# Substitutions in a nanobody against enoyl-CoA hydratase

The starting design is a nanobody modelled against a helix and the neighbouring strands of enoyl-CoA hydratase from Alcaligenaceae. All structures and binding outcomes described here come from computation, not from experiment.

Target sequence: MFQGNATVVEENELLAERYGHVLLLTLNRHPKRNALGLAMLQGLVDAFNGADADPDTRCVVIAARGSCFCAGADLEEARRLAREQPELASRRSDLLVDINTIVARLGTPVIAAVNGPAIGAGAGLALGSDLVLAAPAARFGYPEVKHGISAGMLIPNLIRQVGPKAAFELVATGDPIDAERAYALGMINRIVPEAELVPAALALAERLAQFAPAGLSASKRAFQQAYELSLEDAVRAARGVNDRIRASAG

Starting nanobody: EVQLVESGGGLVQPGGSLTLSCAASGFSITNEAMAWYRQAPGKKRELVAGIVGNSWTNYADSVKGRFTISRDNAKNSVYLQMNSLRAEDTAVYYCAAIIVDLPRGEVYHYWGQGTLVTVSS

In silico complex, binder last:
């Protein structure tokens, strides 16, 4: 019901708290294992866009309340919307596309603090972050095949993260992997004891926030260009970036 | 050389108060996650309170409302104000820095030597 930063009796599904130049987003729908319903998806997209537009926000941390990070899409709501409100069902689908692509488009770095299971679209949210710290209890899985559907919106990012063999194994079996396997595959940066997870993520965010935003933002864009361009074209696109940063600063 | 030196422990009656101090040297605490841990006899070391930056704090459920962590960056020091002490708060208290070292692939701690707090009639 209450998560410690509000005095009202009603519960927000997504909590946003600012600590200096760091925005902490906390998934706060733990009775539903933080499943991504329409309101949560819209809230996340709005929070990411707002953070990126705000020069005082230099890093975002995503954390979760409860024992689960995010169990994926809210399938109960999805079925209900498809029956009763098809325009909202379509909007929900568009927001799922957005959540899988938005972090890559931001200049602002995003760190995920993954405390437990991150499944389906929940894995997409966690592993789409620029940096990932995970508790030993973290699990990552793409179980869509077990429900007779495709993990199609998640695959493009997954292949970029782990390559085609590990990516196919994850989506074809639908079986989750533990934090140690995720670390070995390069999906996460570190495994951190649960009690220390959020403090470690915030400390890392504070370190990133000490740098002038333009340099890290430009580097983040270069990562995206490297996925889209040949090696030579990507290197050439990065040419002159520092001169432009210096010109804008002064 | 990194060092964390705790002070302020001692014997106190139930309901009493103590302030623990931790002076850091060899690194700056400014952007680090700093924490107090405690270890009671025969028990595992547990996180009591953590602080990151100027305002993010976290507390074990057993000490919420009674203990307050704070920091003074100019003195490179961290404090734990302990109020309404109970017998179960008896432990060796350790100051720690939680270090995320991405180049080495590690999350590790710098630990102090500990300071004993005894809550007894």
């Amino acid at each position: 019901m209450f998560q410690g930063n509000a005095t009202v009796v009603e519960e927000n599904e997504l909590l946003a708290e600012r600590y200096g130049h760091v925005l902490l987003l906390t998934l706060n729908r733990h009775p539903k294992r933080n499943a991504l319903g329409l309101a949560m998806l819209q809230g996340l997209v709005d929070a990411f866009n707002g953070a990126d537009a705000d020069p005082d926000t230099r890093c975002v941390v995503i954390a979760a309340r409860g024992s689960c990070f995010c169990a994926g899409a809210d399938l109960e709501e999805a079925r209900r919307l498809a029956r009763e409100q098809p325009e909202l069902a379509s909007r929900r689908s568009d927001l799922l596309v957005d959540i899988n692509t938005i972090v890559a488009r931001l200049g602002t770095p995003v760190i995920a603090a993954v405390n437990g299971p991150a499944i389906g679209a929940g894995a997409g949210l966690a592993l789409g972050s620029d940096l990932v710290l995970a508790a030993p209890a973290a699990r990552f899985g793409y179980p869509e095949v077990k429900h007779g559907i495709s993990a199609g919106m998640l695959i493009p990012n997954l292949i970029r993260q782990v390559g085609p063999k590990a990516a196919f194994e994850l989506v074809a079996t639908g079986d989750p992997i533990d934090a140690e396997r995720a670390y070995a595959l390069g999906m996460i940066n570190r495994i951190v004891p649960e009690a220390e997870l959020v403090p470690a993520a915030l400390a890392l965010a504070e370190r990133l926030a000490q740098f002038a935003p333009a340099g890290l933002s430009a580097s983040k864009r270069a990562f995206q260009q490297a996925y889209e361009l040949s090696l030579e074209d990507a290197v050439r696109a990065a040419r002159g970036v520092n001169d432009r940063i210096r010109a804008s600063a002064g | 050389e990194v060092q964390l030196v705790e002070s302020g422990g001692g014997l106190v009656q139930p309901g009493g108060s103590l302030t623990l101090s931790c002076a850091a040297s060899g690194f700056s605490i400014t952007n680090e996650a700093m924490a107090w841990y405690r270890q009671a006899p025969g028990k595992k070391r547990e996180l009591v309170a953590g602080i990151v930056g100027n305002s993010w704090t976290n507390y074990a459920d057993s000490v919420k409302g009674r203990f307050t962590i704070s920091r003074d960056n100019a003195k490179n020091s961290v404090y734990l104000q302990m109020n309404s002490l109970r017998a179960e708060d008896t432990a060796v208290y350790y100051c720690a820095a939680i270090i995320v070292d991405l180049p080495r692939g590690e999350v590790y701690h710098y630990w102090g030597q500990g300071t004993l707090v005894t809550v007894s009639s």

Numbering is sequential along each chain and follows no antibody scheme. In the binder's CDR2, Val52, Ser55 and Trp56 cover a largely hydrophobic patch formed by target Tyr19, Val198, Pro199, Leu202 and Ala203. Binder Tyr37 and His109 hydrogen-bond to target Glu196, while CDR3 residues 100 to 102 make backbone hydrogen bonds with target Arg190 and Arg207.

## 1. Position 55

Ser55→Thr is predicted to impair binding. The CDR2 serine rests against target Tyr19, whereas the threonine candidate cannot be placed reliably on the target. The extra methyl group may crowd this turn.

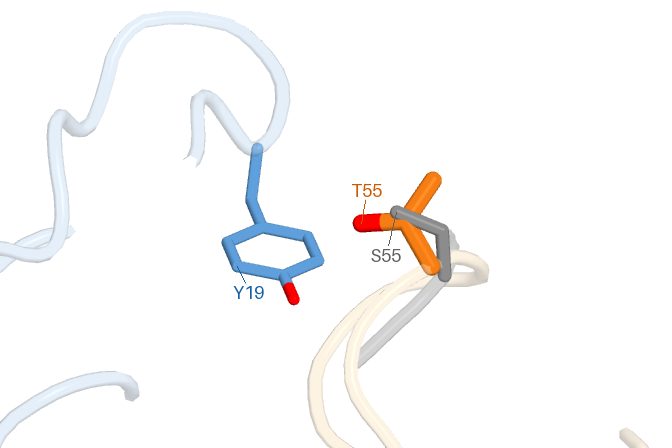
Ser55→Thr beside target Tyr19, with the old side chain in gray, the new one in orange and the target in blue. Throughout, dashed lines are the polar contacts of just the one model drawn; the description keeps to bonds found in a majority of the models.

## 2. Positions 56, 103, 106 and 109

Trp56→Tyr + Pro103→Leu + Glu106→Tyr + His109→Tyr is predicted to destabilize the complex. Beforehand, Trp56 covers the hydrophobic patch, His109 bonds to target Glu196, and the other two only graze target Arg190. The candidate's binding arrangement is uncertain, and no single substitution can be blamed.

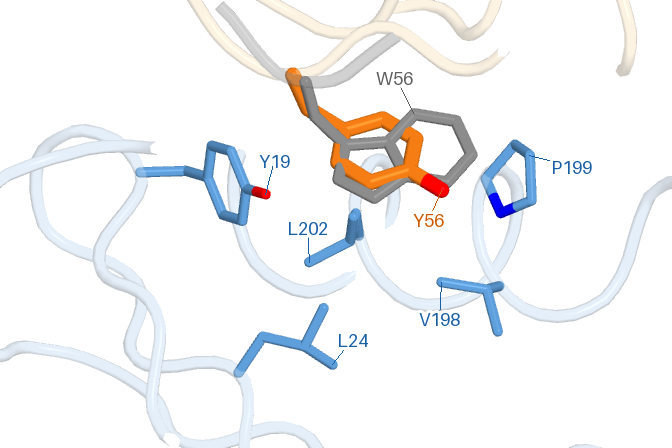
Trp56→Tyr with target Tyr19, Leu24, Val198, Pro199 and Leu202.

## 3. Positions 31, 100, 106 and 107

With Asn31→Ser + Val100→Trp + Glu106→Trp + Val107→Gln, predicted affinity decreases. Originally, Asn31 lies against target Gln210, Val100 against Ala200 and Val107 against Val192. Making the valines bulky or polar could spoil their fit, but no dependable model shows the new contacts.

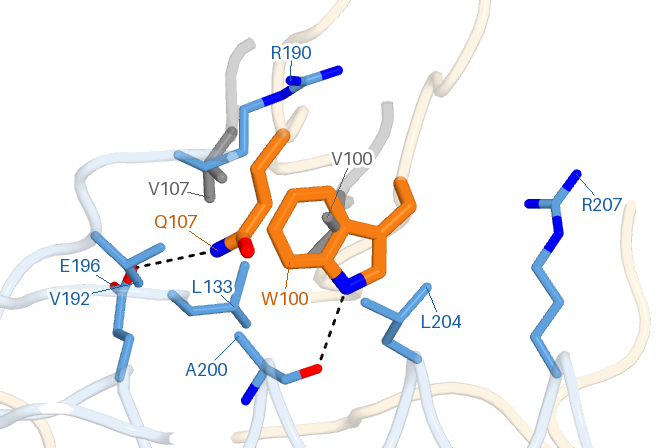
Val100→Trp and Val107→Gln near target Arg190, Val192, Ala200 and Arg207.

## 4. Position 107

Val107→Gln alone is also expected to hurt. The valine makes a nonpolar contact with target Val192, which a longer, polar amide probably suits less well. Where the glutamine settles remains unclear.

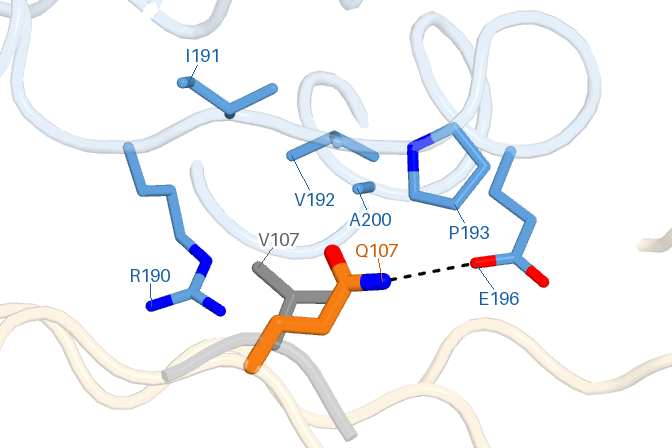
Val107→Gln with target Arg190, Ile191, Val192 and Pro193.

## 5. Position 107

Val107→Lys is predicted to impair binding. As with glutamine, no well-defined complex emerges, consistent with target Val192 preferring a compact hydrophobic neighbour in this design.

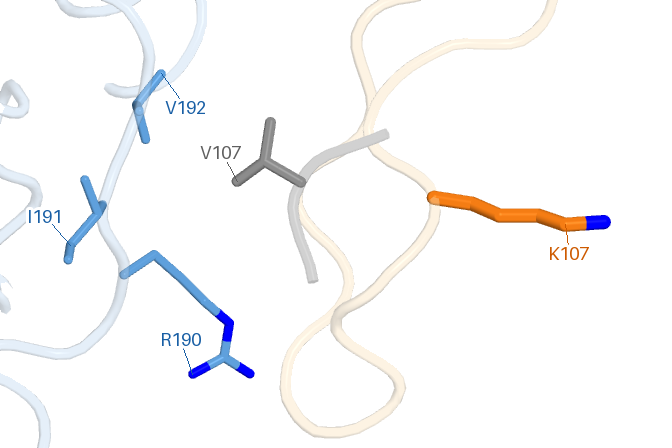
Val107→Lys, overlaid on the earlier design's pose, with target Arg190, Ile191 and Val192.

## 6. Position 31

Asn31→Val leaves predicted affinity about the same and is not kept. Both side chains lean on target Gln210, suggesting that this CDR1 contact does not need the amide.

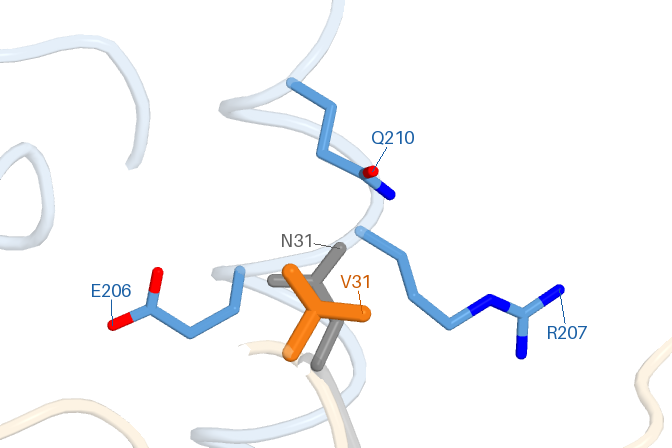
Asn31→Val near target Glu206, Arg207 and Gln210.

## 7. Position 109

His109→Arg is predicted to destabilize the complex, so the starting design remains the best so far. Histidine hydrogen-bonds to target Glu196. Arginine could in principle pair with that carboxylate, but its placement is unresolved, and the contacts do not explain the loss.

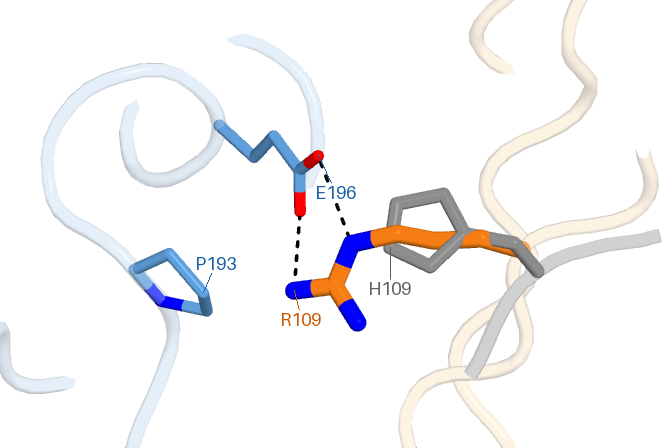
His109→Arg beside target Pro193 and Glu196.

## 8. Position 33

Ala33→Phe is predicted to improve binding and gives a new best design so far. In CDR1, alanine reaches only target Pro199, while the phenyl ring also lies against Glu196. Broader coverage of the helix apparently outweighs the packing lost elsewhere: binder Trp56 with target Val198, Val100 with Ala200, and Val107 with Val192.

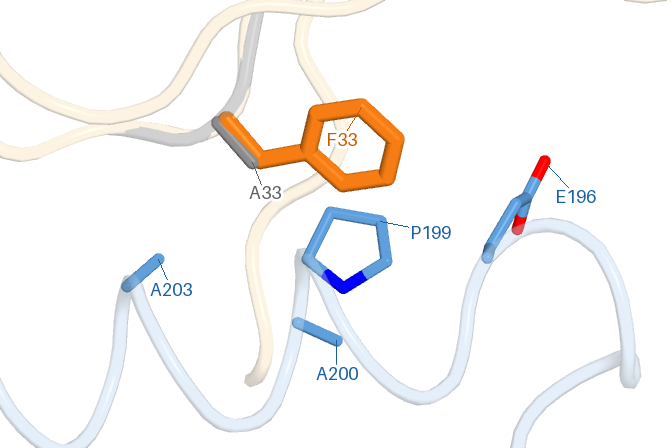
Ala33→Phe with target Glu196, Pro199, Ala200 and Ala203.

## 9. Position 101

Asp101→Ser, added to the Phe33 design, is expected to make little difference, and aspartate stays. The backbone hydrogen bond with target Arg190 gives way to glancing contact with Arg190 and Arg207. Neither that bond nor the negative charge appears essential.

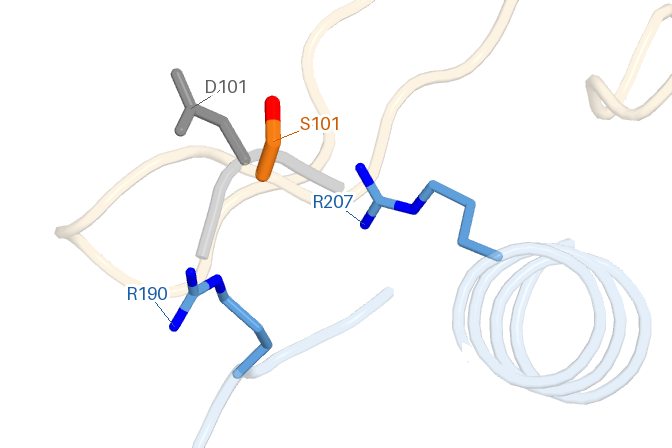
Asp101→Ser near target Arg190 and Arg207.

## 10. Position 102

With Leu102→Lys, predicted affinity decreases sharply. This CDR3 leucine nestles against target Arg190 and makes a backbone hydrogen bond with it, whereas the lysine candidate finds no convincing fit. Replacing a hydrophobic group with a positive charge beside an arginine is a plausible cause.

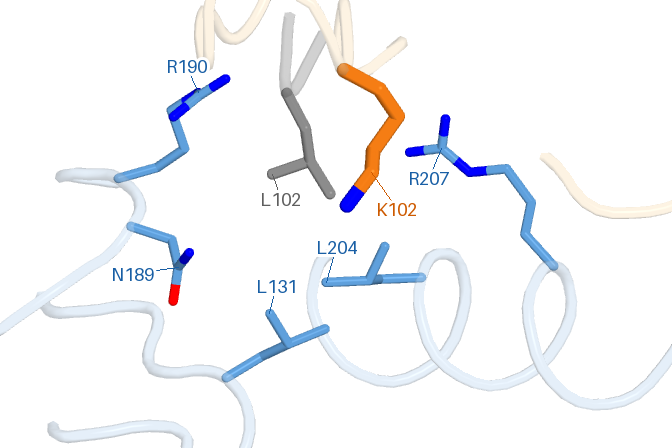
Leu102→Lys, overlaid on the earlier design's pose, with target Leu131, Arg190, Leu204 and Arg207.

## 11. Position 56

Trp56→Tyr is predicted to stabilize the complex and is carried forward with Phe33. Tyrosine keeps the contacts with target Tyr19, Pro199 and Leu202, regains Val198 and adds Leu24. Elsewhere, binder Phe33 now reaches target Ala200, and binder Asn54 rests on target Tyr19 and hydrogen-bonds to its backbone.

The smaller ring may let CDR2 settle closer to the patch. Candidate 2 contains the same substitution, so its three companions there, or the absence of Phe33, may hide the benefit.

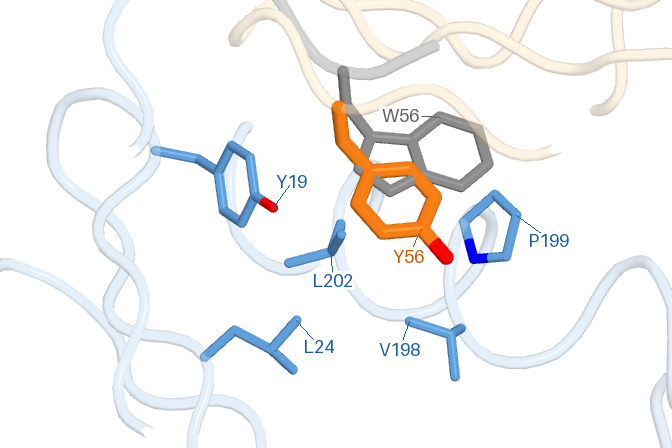
Trp56→Tyr among target Tyr19, Leu24, Val198, Pro199 and Leu202.

## 12. Positions 31, 58, 106 and 109

Asn31→Gly + Asn58→Lys + Glu106→Lys + His109→Tyr is expected to help, and all four join the best design so far. Where Asn58 only skims the helix, the longer lysine hydrogen-bonds to the backbone of target Ala195 and lies along Pro199.

Positions 31 and 106 are peripheral both before and after. Tyr109 gives up histidine's hydrogen bond and packing with target Glu196, so those are dispensable in this combination. Lys58 offers the most visible explanation for the gain, but no candidate isolates it.

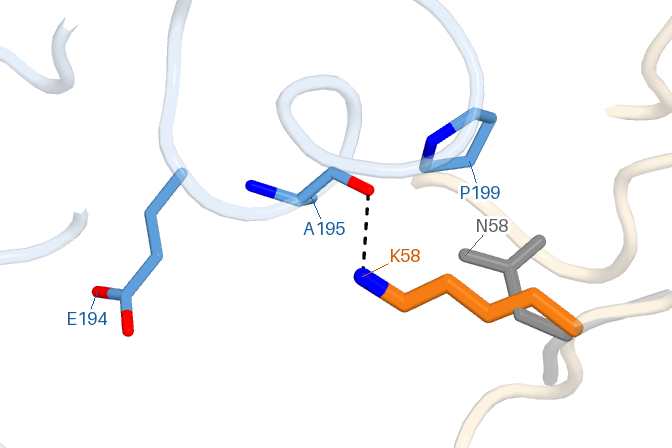
Asn58→Lys with target Glu194, Ala195 and Pro199.

## 13. Position 33

Phe33→Asn is predicted to impair binding severely. The ring spans target Glu196, Pro199 and Ala200, and with asparagine the binder has no reliable orientation. A small polar amide presumably cannot replace that broad nonpolar surface.

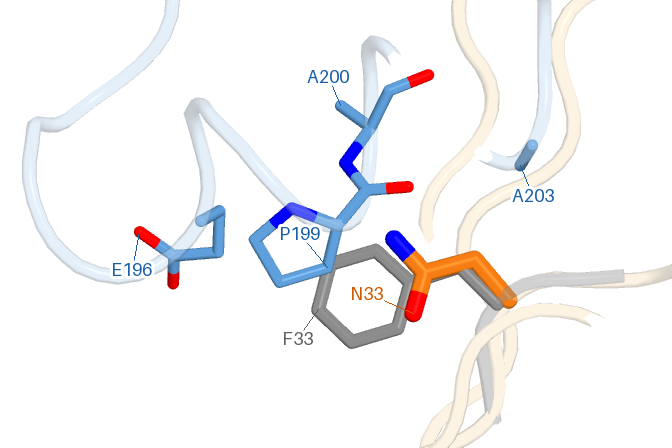
Phe33→Asn, overlaid on the earlier design's pose, with target Glu196, Pro199, Ala200 and Ala203.

## 14. Positions 33, 57, 59 and 106

Phe33→Tyr + Thr57→Ser + Tyr59→Phe + Lys106→Phe is predicted to destabilize the complex greatly. Of the original residues, only Phe33 sits firmly on the target: Thr57 and Tyr59 make no lasting contact, and Lys106 brushes target Arg190. An added hydroxyl at position 33 may fit poorly against the helix, although the new geometry is uncertain and the other substitutions could contribute.

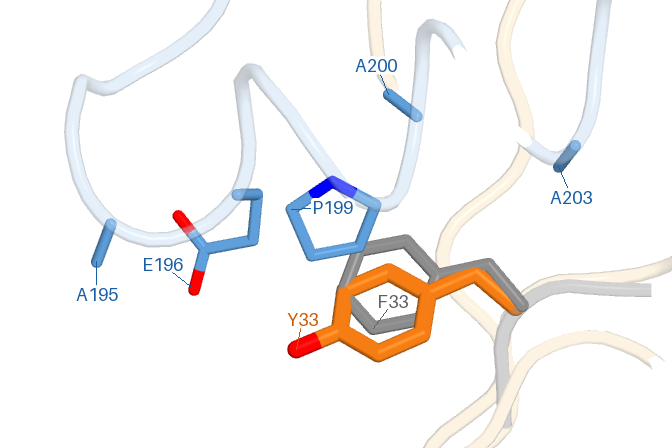
Phe33→Tyr near target Ala195, Glu196, Pro199, Ala200 and Ala203.

## The resulting design and the target's preferences

Candidate 12 is the best overall, carrying Asn31→Gly + Ala33→Phe + Trp56→Tyr + Asn58→Lys + Glu106→Lys + His109→Tyr. It is predicted to bind far better than the starting design, with moderate confidence in the modelled interface.

Final nanobody: EVQLVESGGGLVQPGGSLTLSCAASGFSITGEFMAWYRQAPGKKRELVAGIVGNSYTKYADSVKGRFTISRDNAKNSVYLQMNSLRAEDTAVYYCAAIIVDLPRGKVYYYWGQGTLVTVSS

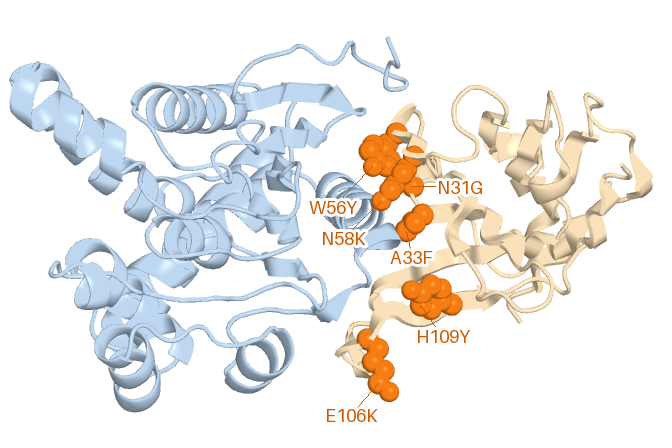
The whole final complex, with the target in pale blue, the binder in pale orange and the side chains that differ from the start as orange spheres.

The predictions favor a binder that surrounds target Pro199 with well-fitted nonpolar surface: phenylalanine at position 33 and, alongside it, tyrosine rather than tryptophan at 56, supported by Val52. Lys58 adds a hydrogen bond to the target backbone, though its individual value is untested. Framework Tyr37 and Leu47, which are never varied, engage target Glu196 and Ala195. In CDR3, the models favor a hydrophobic Leu102 against target Arg190, within a stretch that makes backbone hydrogen bonds with Arg190 and Arg207.

Binder positions 31 and 101 appear to tolerate some change. The predictions argue most strongly against a small polar residue at 33 or a positive charge at 102, and they cast doubt on tyrosine at 33. In the starting design, they also disfavor threonine at 55, glutamine or lysine at 107, and arginine at 109.